A glutamate on a loop of the target, a C2H2-type domain-containing protein, set this site apart: in the starting model, the heavy chain of an antibody Fv met it with both hydrogen bonds and acidic side chains. All structures and binding outcomes described here were computed, not measured.

Target sequence: MQIHPYWGNVGQDWAGFSSDITFNHSFFQGSDIEIFLGEEFDEDGDEIEEAPTSAQLDGFAATYQHFMNNMESCLDELCQKAFERYQRLYAHYYEHTEESGEPPLNVDTIDKHDPYIKELMYLRVLEGHTVKLTIRYELDTEHGMEFRFENGLIAAVGGIATT

Starting Fv: VH: QVQLVQSGAEVKKPGASVKVSCKASGYSFSVNSNNWVRQAPGQGLEWMGDIFLLDGIAQYDKKFQGRVTMTRDTSISTAYMELSRLRSDDTAVYYCAREIYHIQQGTSTMVWGQGTTVTVSS VL: DIQMTQSPSFLSASVGDRVTITCRASQGISKFLAWYQQKPEKAPKRLIYAASTLDSGVPSRFSGSGSGTEFTLTISSLQPEDFATYYCQQDFTPRWTFGQGTKLEIK

A model of the two together, with the target as the first chain:
């Protein structure tokens, strides 16, 4: 497989097979965000060495374009789910000086939380109409935050590589 | 001040298991990762994995997948690393480490345990 | 995986010298690189994170620079206590990767 009509040159990269085309959106800081195509590891945990087939790449292109066509609603849901994860896992620490040793962040709305999720590391397009967005979460850079979208709706939120 | 205090040195035979503890003091146990890093004699630093202390979810470097288990007990502020089916090349100093974020100052503090020597000899 | 390569592996220098150690990442890691000092029989000590931010209590003779794939640790005037092994570490991903180390010895 040398060049795909949509993805361009699909080659092995540091987290699997990557696209020539890149992701950009004004919500996220940075530009030319990498897009990985297919799984990085097989069910045994070994790196997948075979490139996606032409048929798989066609499917990934359809999936990605559907995601991009619904990007505004996808981002609205992402911001909501990110804030809910903050409230559940992080607020007890960051909103209490006796825990963090710092004044409360006072992050009590989605808009106040959005600044912490602006650093998108990469996207991954998978079988099953699935797109994963992987974020370097400023309030927990060791675990990050990852969103698995299925058919444009969030199916899972977790640390990087856990969805 | 935050301190990480590890359990004492261990001598093990090949095929055995070792469980190293890492007890934290001086702050809440709830939001940080506990990372485990080892260093064989004369060698560099090798990351083994971490555990997110709040939800107990661990991730491991592939080299140790299937042999390592990382756990924690929040009631006594202690994280654990257990390595099974030991072999002589597992002889190393095992460290725990945590990063503590001071988000409003834009800084962090990195804290390391003192290290635990594990010797695997036949 | 992101691979980190340090150079040189060994460096011999005198007290008062200016020393530079470099670290290359196998892909762009933005500014997400740390530098550690380790003395024999001791745990590593972080000196610098986010490429150029000094940890608390680290002397100002230590400085870091770089972004992307190339990074530099500089010690402007070596002191006797600076003879140690130095490691770079990426934290761009949740999986820590260390360089192989640079041993700095007294000449």
């Amino acid at each position: 497989m040398q060049i795909h009509p949509y993805w361009g040159n699909v080659g092995q990269d540091w987290a699997g097979f990557s696209s020539d085309i890149t992701f950009n959106h004004s919500f996220f800081q940075g530009s030319d965000i990498e897009i990985f195509l297919g799984e990085e590891f097989d069910e045994d945990g070994d790196e997948i060495e075979e490139a996606p087939t032409s048929a798989q790449l066609d499917g990934f292109a359809a999936t990605y374009q559907h995601f991009m066509n619904n990007m505004e609603s996808c981002l609205d849901e992402l911001c909501q789910k990110a804030f809910e994860r903050y409230q559940r896992l992080y607020a007890h620490y960051y909103e209490h000086t006796e825990e963090s040793g710092e004044p409360p962040l006072n992050v009590d709305t989605i808009d106040k939380h959005d600044p912490y999720i602006k650093e998108l590391m990469y996207l991954r397009v998978l079988e099953g109409h699935t797109v994963k967005l992987t974020i370097r979460y400023e309030l927990d850079t060791e675990h990050g935050m990852e969103f698995r979208f299925e058919n444009g709706l969030i199916a899972a939120v977790g640390g990087i590589a856990t969805t | 001040q935050v301190q990480l205090v590890q359990s004492g040195a261990e001598v093990k035979k090949p095929g055995a298991s070792v469980k190293v503890s890492c007890k934290a003091s001086g702050y809440s146990f709830s939001v940080n990762s506990n990372n485990w890093v080892r260093q064989a004699p004369g060698q560099g630093l090798e990351w083994m994995g971490d555990i997110f202390l709040l939800d107990g979810i661990a991730q491991y470097d592939k080299k140790f997948q299937g042999r390592v288990t990382m756990t924690r007990d929040t009631s006594i502020s202690t994280a654990y690393m257990e390595l099974s089916r030991l072999r002589s090349d597992d002889t190393a100093v095992y460290y725990c480490a945590r990063e503590i974020y001071h988000i409003q100052q834009g800084t962090s503090t990195m804290v390391w345990g003192q290290g635990t020597t594990v010797t695997v000899s036949s | 995986d992101i691979q980190m390569t340090q150079s040189p592996s060994f460096l011999s220098a005198s007290v008062g010298d200016r020393v530079t150690i470099t670290c290359r990442a196998s892909q762009g890691i933005s500014k997400f690189l740390a530098w550690y000092q380790q003395k024999p029989e001791k745990a590593p000590k972080r000196l610098i994170y986010a490429a150029s931010t000094l940890d608390s209590g680290v002397p100002s003779r230590f400085s870091g620079s770089g972004s992307g794939t190339e990074f530099t640790l500089t010690i402007s005037s070596l002191q006797p206590e600076d003879f140690a092994t130095y490691y770079c570490q990426q934290d761009f991903t949740p999986r820590w990767t260390f360089g192989q180390g640079t041993k700095l010895e007294i000449k």

Numbering runs sequentially along each chain and follows no antibody scheme. Binder residues are marked heavy or light, and all others, including that glutamate, E142, belong to the target. Each trial was built on and compared with the best design so far, called the template.

Trial 1 combined heavy N35K, heavy Y101W and light Q27L. Heavy N35 had hydrogen-bonded to E142 and heavy Y101 to T141, while light Q27 had lain against W14 and hydrogen-bonded to it. The combination was predicted to be deleterious and was dropped. It could not be placed reliably on the target, so no single edit could be blamed.

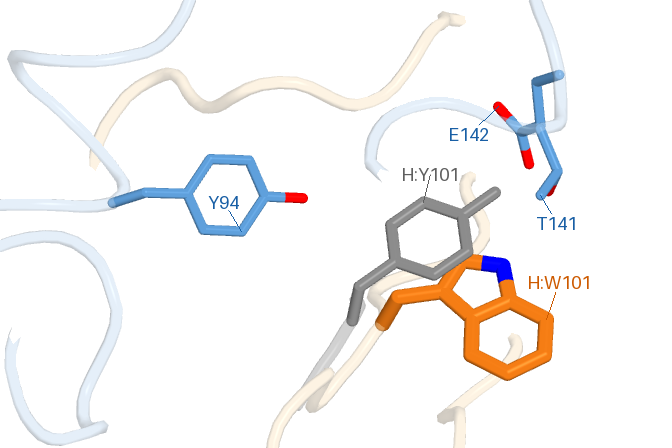
Heavy Y101W near target Y94, T141 and E142, with the old side chain in gray, the new one in orange and target residues in blue. In every panel, a dashed line is a polar contact in that particular model; a bond that most other predictions lack is treated as absent in the text.

Trial 2 made heavy S33G in CDR-H1, where the serine had hydrogen-bonded to E142 and H143. The variant came out far ahead in the prediction and became the template. The glycine only grazed those residues, while heavy Q59 gained a hydrogen bond to the backbone of I160. Removing the side chain may have relieved crowding or let the loop settle differently, which can be worth more than a hydrogen bond.

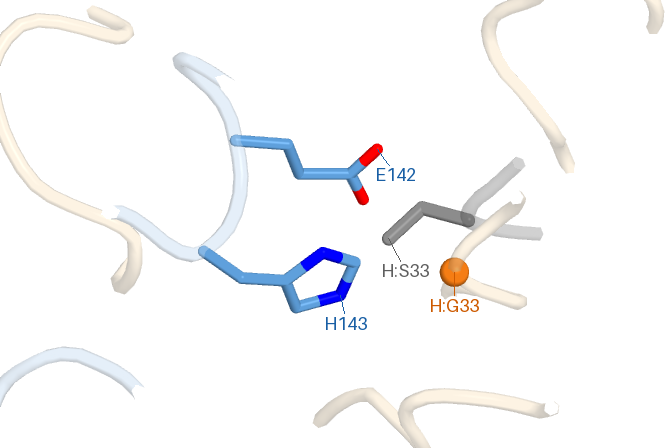
Heavy S33G beside target E142 and H143.

In trial 3, light F92M replaced a CDR-L3 ring that had rested on W14 and M121, with its backbone hydrogen-bonded to R136. This design was predicted to bind more weakly, and the phenylalanine stayed. Methionine kept the backbone bond and the W14 contact but lost M121. A broad, rigid ring probably spanned these hydrophobic residues better than a slender, flexible chain.

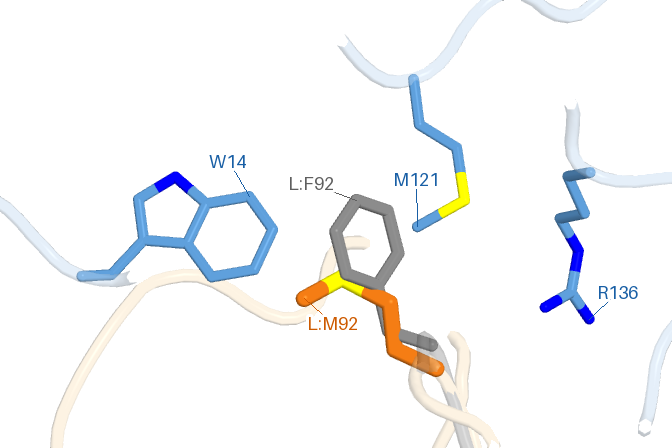
Light F92M with target W14, M121 and R136.

Trial 4 tested heavy S28N in CDR-H1, at a serine that had hydrogen-bonded to target E99. The edit was predicted to be neutral and was not kept. Asparagine made only a marginal contact with that glutamate, suggesting that the original bond contributed little.

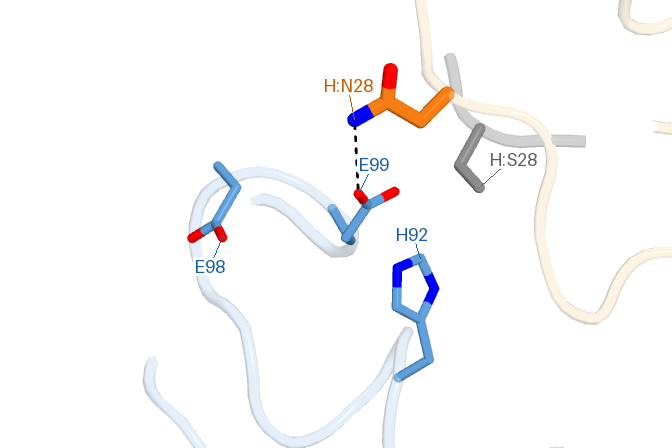
Heavy S28N near target H92, E98 and E99.

Trial 5 introduced heavy I57L in CDR-H2, where isoleucine had packed against T162. It came out behind in the prediction, leaving the template unchanged. Leucine found no lasting contact with the target. The two side chains are the same size, so the position of the branch probably decided which could lie against the threonine.

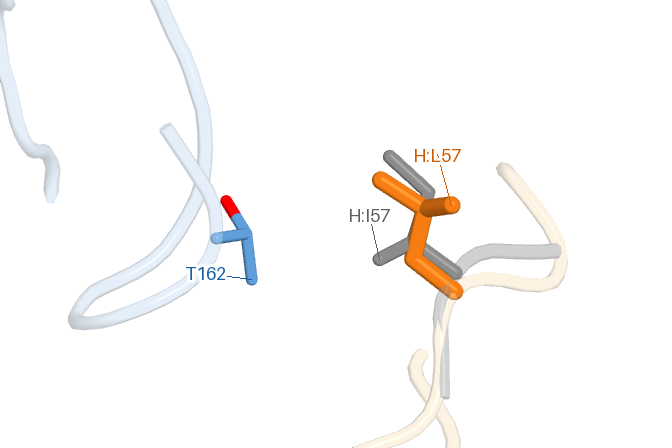
Heavy I57L next to target T162.

Trial 6 joined heavy S30M, heavy D50Y and heavy I103L. Heavy S30 had touched and hydrogen-bonded to H92, and heavy D50 had hydrogen-bonded to H143 while sitting near the like-charged E142. Heavy I103 had nestled against Y94 and L139, with a backbone hydrogen bond to E102. The set was predicted to be strongly deleterious and was discarded. No dependable model of the complex emerged, so contacts could not explain the loss or divide it among the edits.

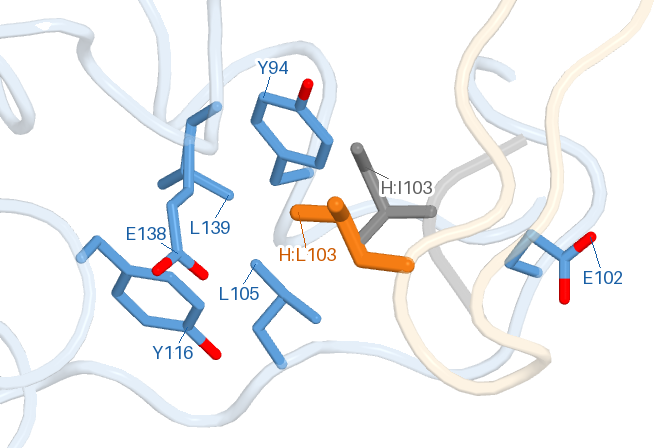
Heavy I103L among target Y94, E102, L105, Y116, E138 and L139.

In trial 7, light F32Y added a hydroxyl to a CDR-L1 ring that had leaned on R136. The variant came out level in the prediction and was not adopted. Tyrosine preserved the packing and added a hydrogen bond to E119. That bond may only have repaid the cost of taking both polar groups out of water.

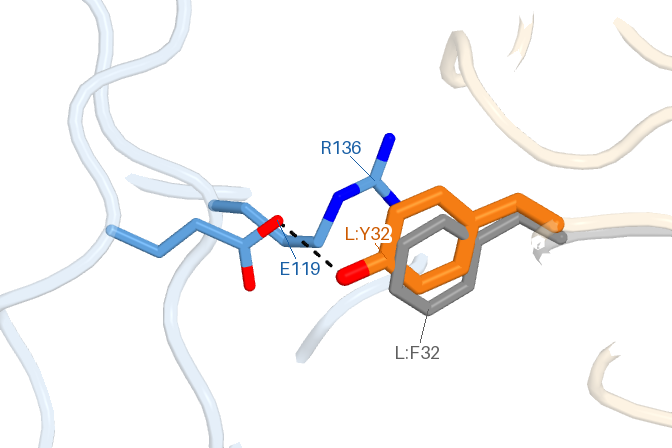
Light F32Y with target E119 and R136.

Trial 8 made heavy Y101Q in CDR-H3. In this template, the tyrosine had packed against D140 and hydrogen-bonded to the backbone of E142, while its own backbone bonded to Y93. The edit was predicted to be neutral, and the template stood. Glutamine merely brushed Y93, Y94, E102 and T141, and the contacts did not explain why giving up so much cost so little.

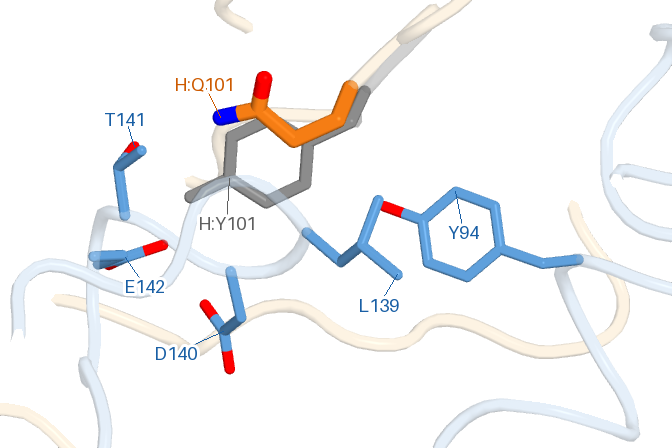
Heavy Y101Q near target Y94, L139, D140, T141 and E142.

Trial 9 tested heavy F52H in CDR-H2, where phenylalanine had sat against L89, Y90 and H143. The design was predicted to bind more tightly and became the template. Histidine stayed against H143 and hydrogen-bonded to Y90. Elsewhere, heavy D55 picked up packing with L89, and heavy Q104 lost its packing with P103. A smaller ring with polar nitrogens seemed to suit a partly polar patch better than a hydrocarbon ring did.

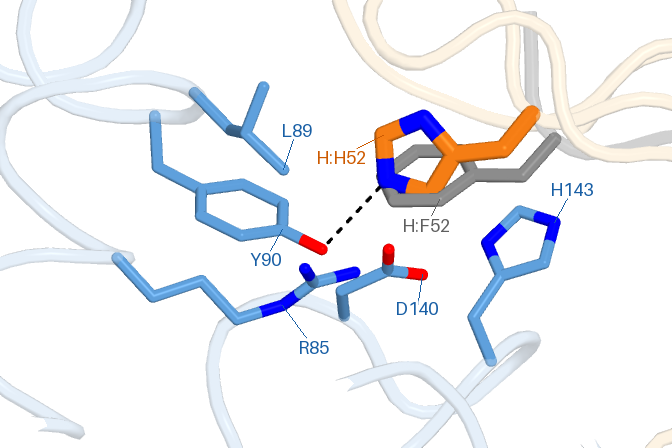
Heavy F52H among target R85, L89, Y90, D140 and H143.

Trial 10 applied light F32Y to this new template, in which the phenylalanine still rested on R136. It was again predicted to be neutral and was left out. The packing held, the hydrogen bond to E119 reappeared, and the backbones of light D1 and target W14 formed a bond, apparently without much net benefit.

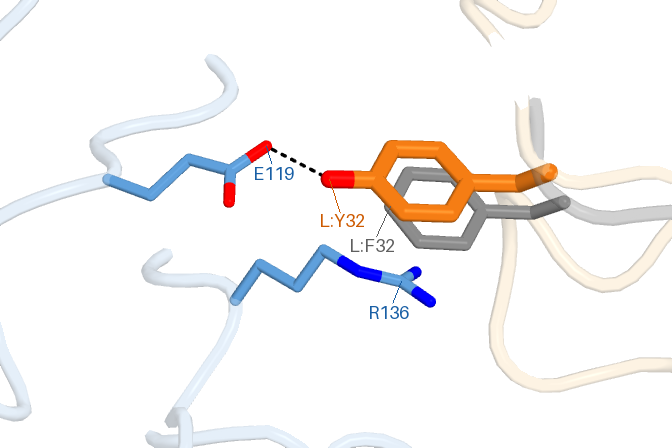
Light F32Y beside target E119 and R136.

In trial 11, heavy N32G removed a CDR-H1 side chain that had made only glancing contact with E142 and H143. The prediction put it level with the template, which was retained. Glycine lightly touched D140, E142 and H143. Nearby, heavy V31 gained packing with Y94, and heavy Y101 gained packing and a hydrogen bond with E142. The loops had perhaps shifted into a different but equally favorable arrangement.

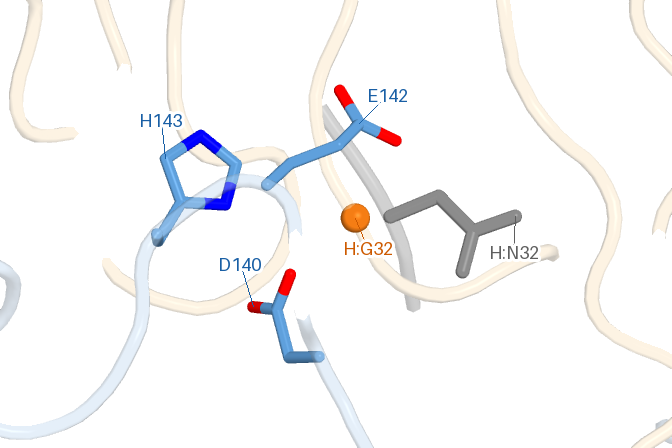
Heavy N32G near target D140, E142 and H143.

Trial 12 combined heavy N32G, heavy E99L and light F32Y. Heavy N32 had skimmed E142 and H143, heavy E99 in CDR-H3 had held its negative charge close to E142, and light F32 had lain on R136. Together the edits were predicted to be beneficial, and all three entered the template.

Heavy L99 now packed against E142, light Y32 hydrogen-bonded to E119 and rested on both E119 and R136, and heavy G32 made the same faint contacts as in trial 11. Heavy Y101 again gained its contacts with E142, while heavy Q59 lost packing with T162 and light D1 lost a backbone bond to target E47. Since the other two edits had each been neutral alone, relief of charge repulsion by heavy E99L was a plausible cause. It was never tried by itself, however, so the gain belonged to the combination.

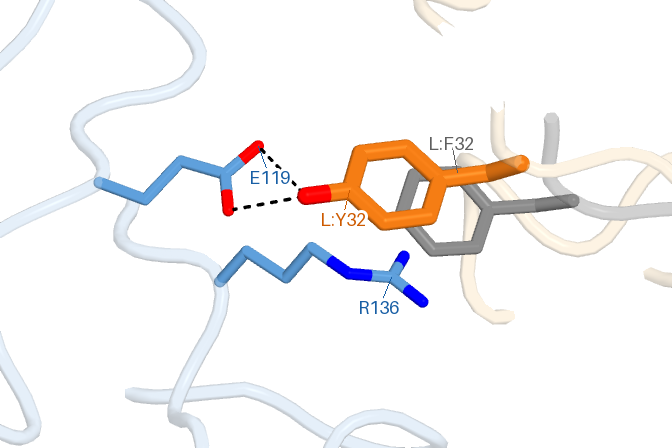
Light F32Y, one of the combined edits, with target E119 and R136.

Trial 13 made light Y32W, enlarging a ring that had contacted R136 and E119 and hydrogen-bonded to the latter. The variant was predicted to bind about as tightly, so tyrosine remained. Tryptophan kept the hydrogen bond and the R136 contact but no longer packed against E119. Every aromatic residue tried here lay on the arginine, which may explain why they were interchangeable.

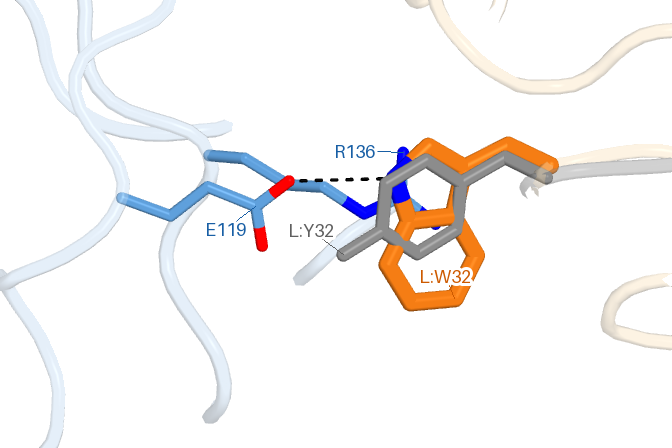
Light Y32W with target E119 and R136.

Trial 14 tested heavy Y101L. The tyrosine had packed against and hydrogen-bonded to D140 and E142, and had also bonded to the backbones of T141 and E142. The edit was predicted to be neutral and was not carried forward. Leucine settled against L139 instead. Heavy K62 gained packing with D46, heavy I103 with L105 and light I2 with W14, while heavy L54 lost packing with Y90. The new packing may have offset the missing polar contacts, although the glutamine result also suggested a tolerant position.

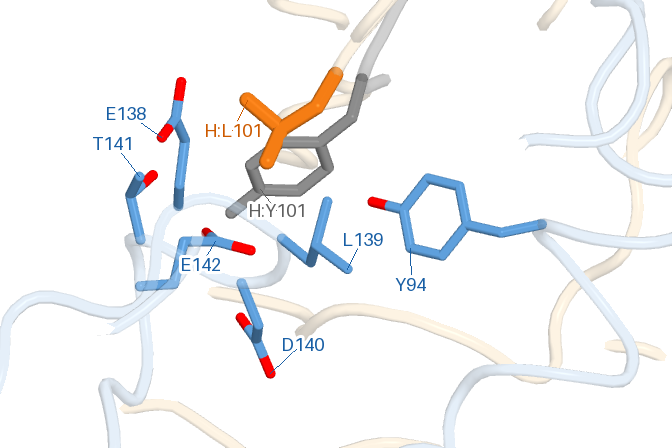
Heavy Y101L near target Y94, E138, L139, D140, T141 and E142.

The best design overall was that of trial 12, carrying heavy N32G, heavy S33G, heavy F52H, heavy E99L and light F32Y. It came out far ahead of the start in the prediction, and its interface was modelled with confidence.

Final Fv: VH: QVQLVQSGAEVKKPGASVKVSCKASGYSFSVGGNNWVRQAPGQGLEWMGDIHLLDGIAQYDKKFQGRVTMTRDTSISTAYMELSRLRSDDTAVYYCARLIYHIQQGTSTMVWGQGTTVTVSS VL: DIQMTQSPSFLSASVGDRVTITCRASQGISKYLAWYQQKPEKAPKRLIYAASTLDSGVPSRFSGSGSGTEFTLTISSLQPEDFATYYCQQDFTPRWTFGQGTKLEIK

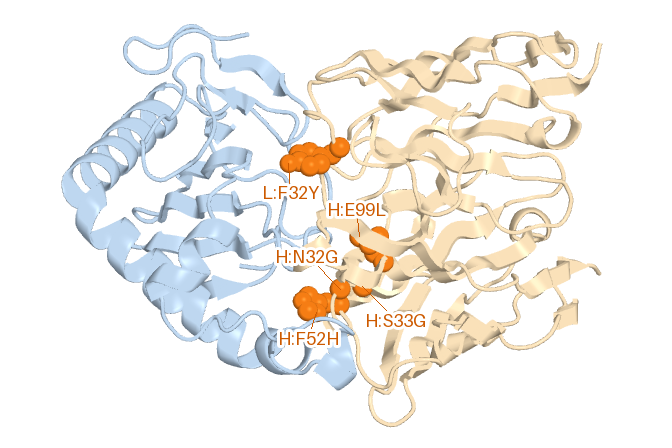
The whole final complex, with the target in pale blue, the binder in pale orange and side chains that differ from the start as orange spheres.

Around target E142 and H143, the predictions favored glycine over serine at heavy 33, whose backbone hydrogen-bonded to E142 in the final model. They also favored histidine at heavy 52, which bonded to Y90 and D140, and, as part of a combination, an uncharged leucine at heavy 99. Heavy N35 and heavy D50 supplied further hydrogen bonds to this target loop. Heavy I103 covered Y94 and L139, and the backbone of heavy 103 to 105 held E102, though none of these supporting residues was tested alone.

Elsewhere, the predictions favored phenylalanine at light 92 across W14 and M121, and a beta-branched isoleucine at heavy 57. They accepted any of the aromatic rings tried at light 32 against R136, and left some latitude at heavy 28 and heavy 101. They argued against methionine at light 92, leucine at heavy 57, and the edit sets that included lysine at heavy 35 or tyrosine at heavy 50. On this surface, the modelled preferences appeared to follow side-chain size and shape more closely than added hydrogen bonds.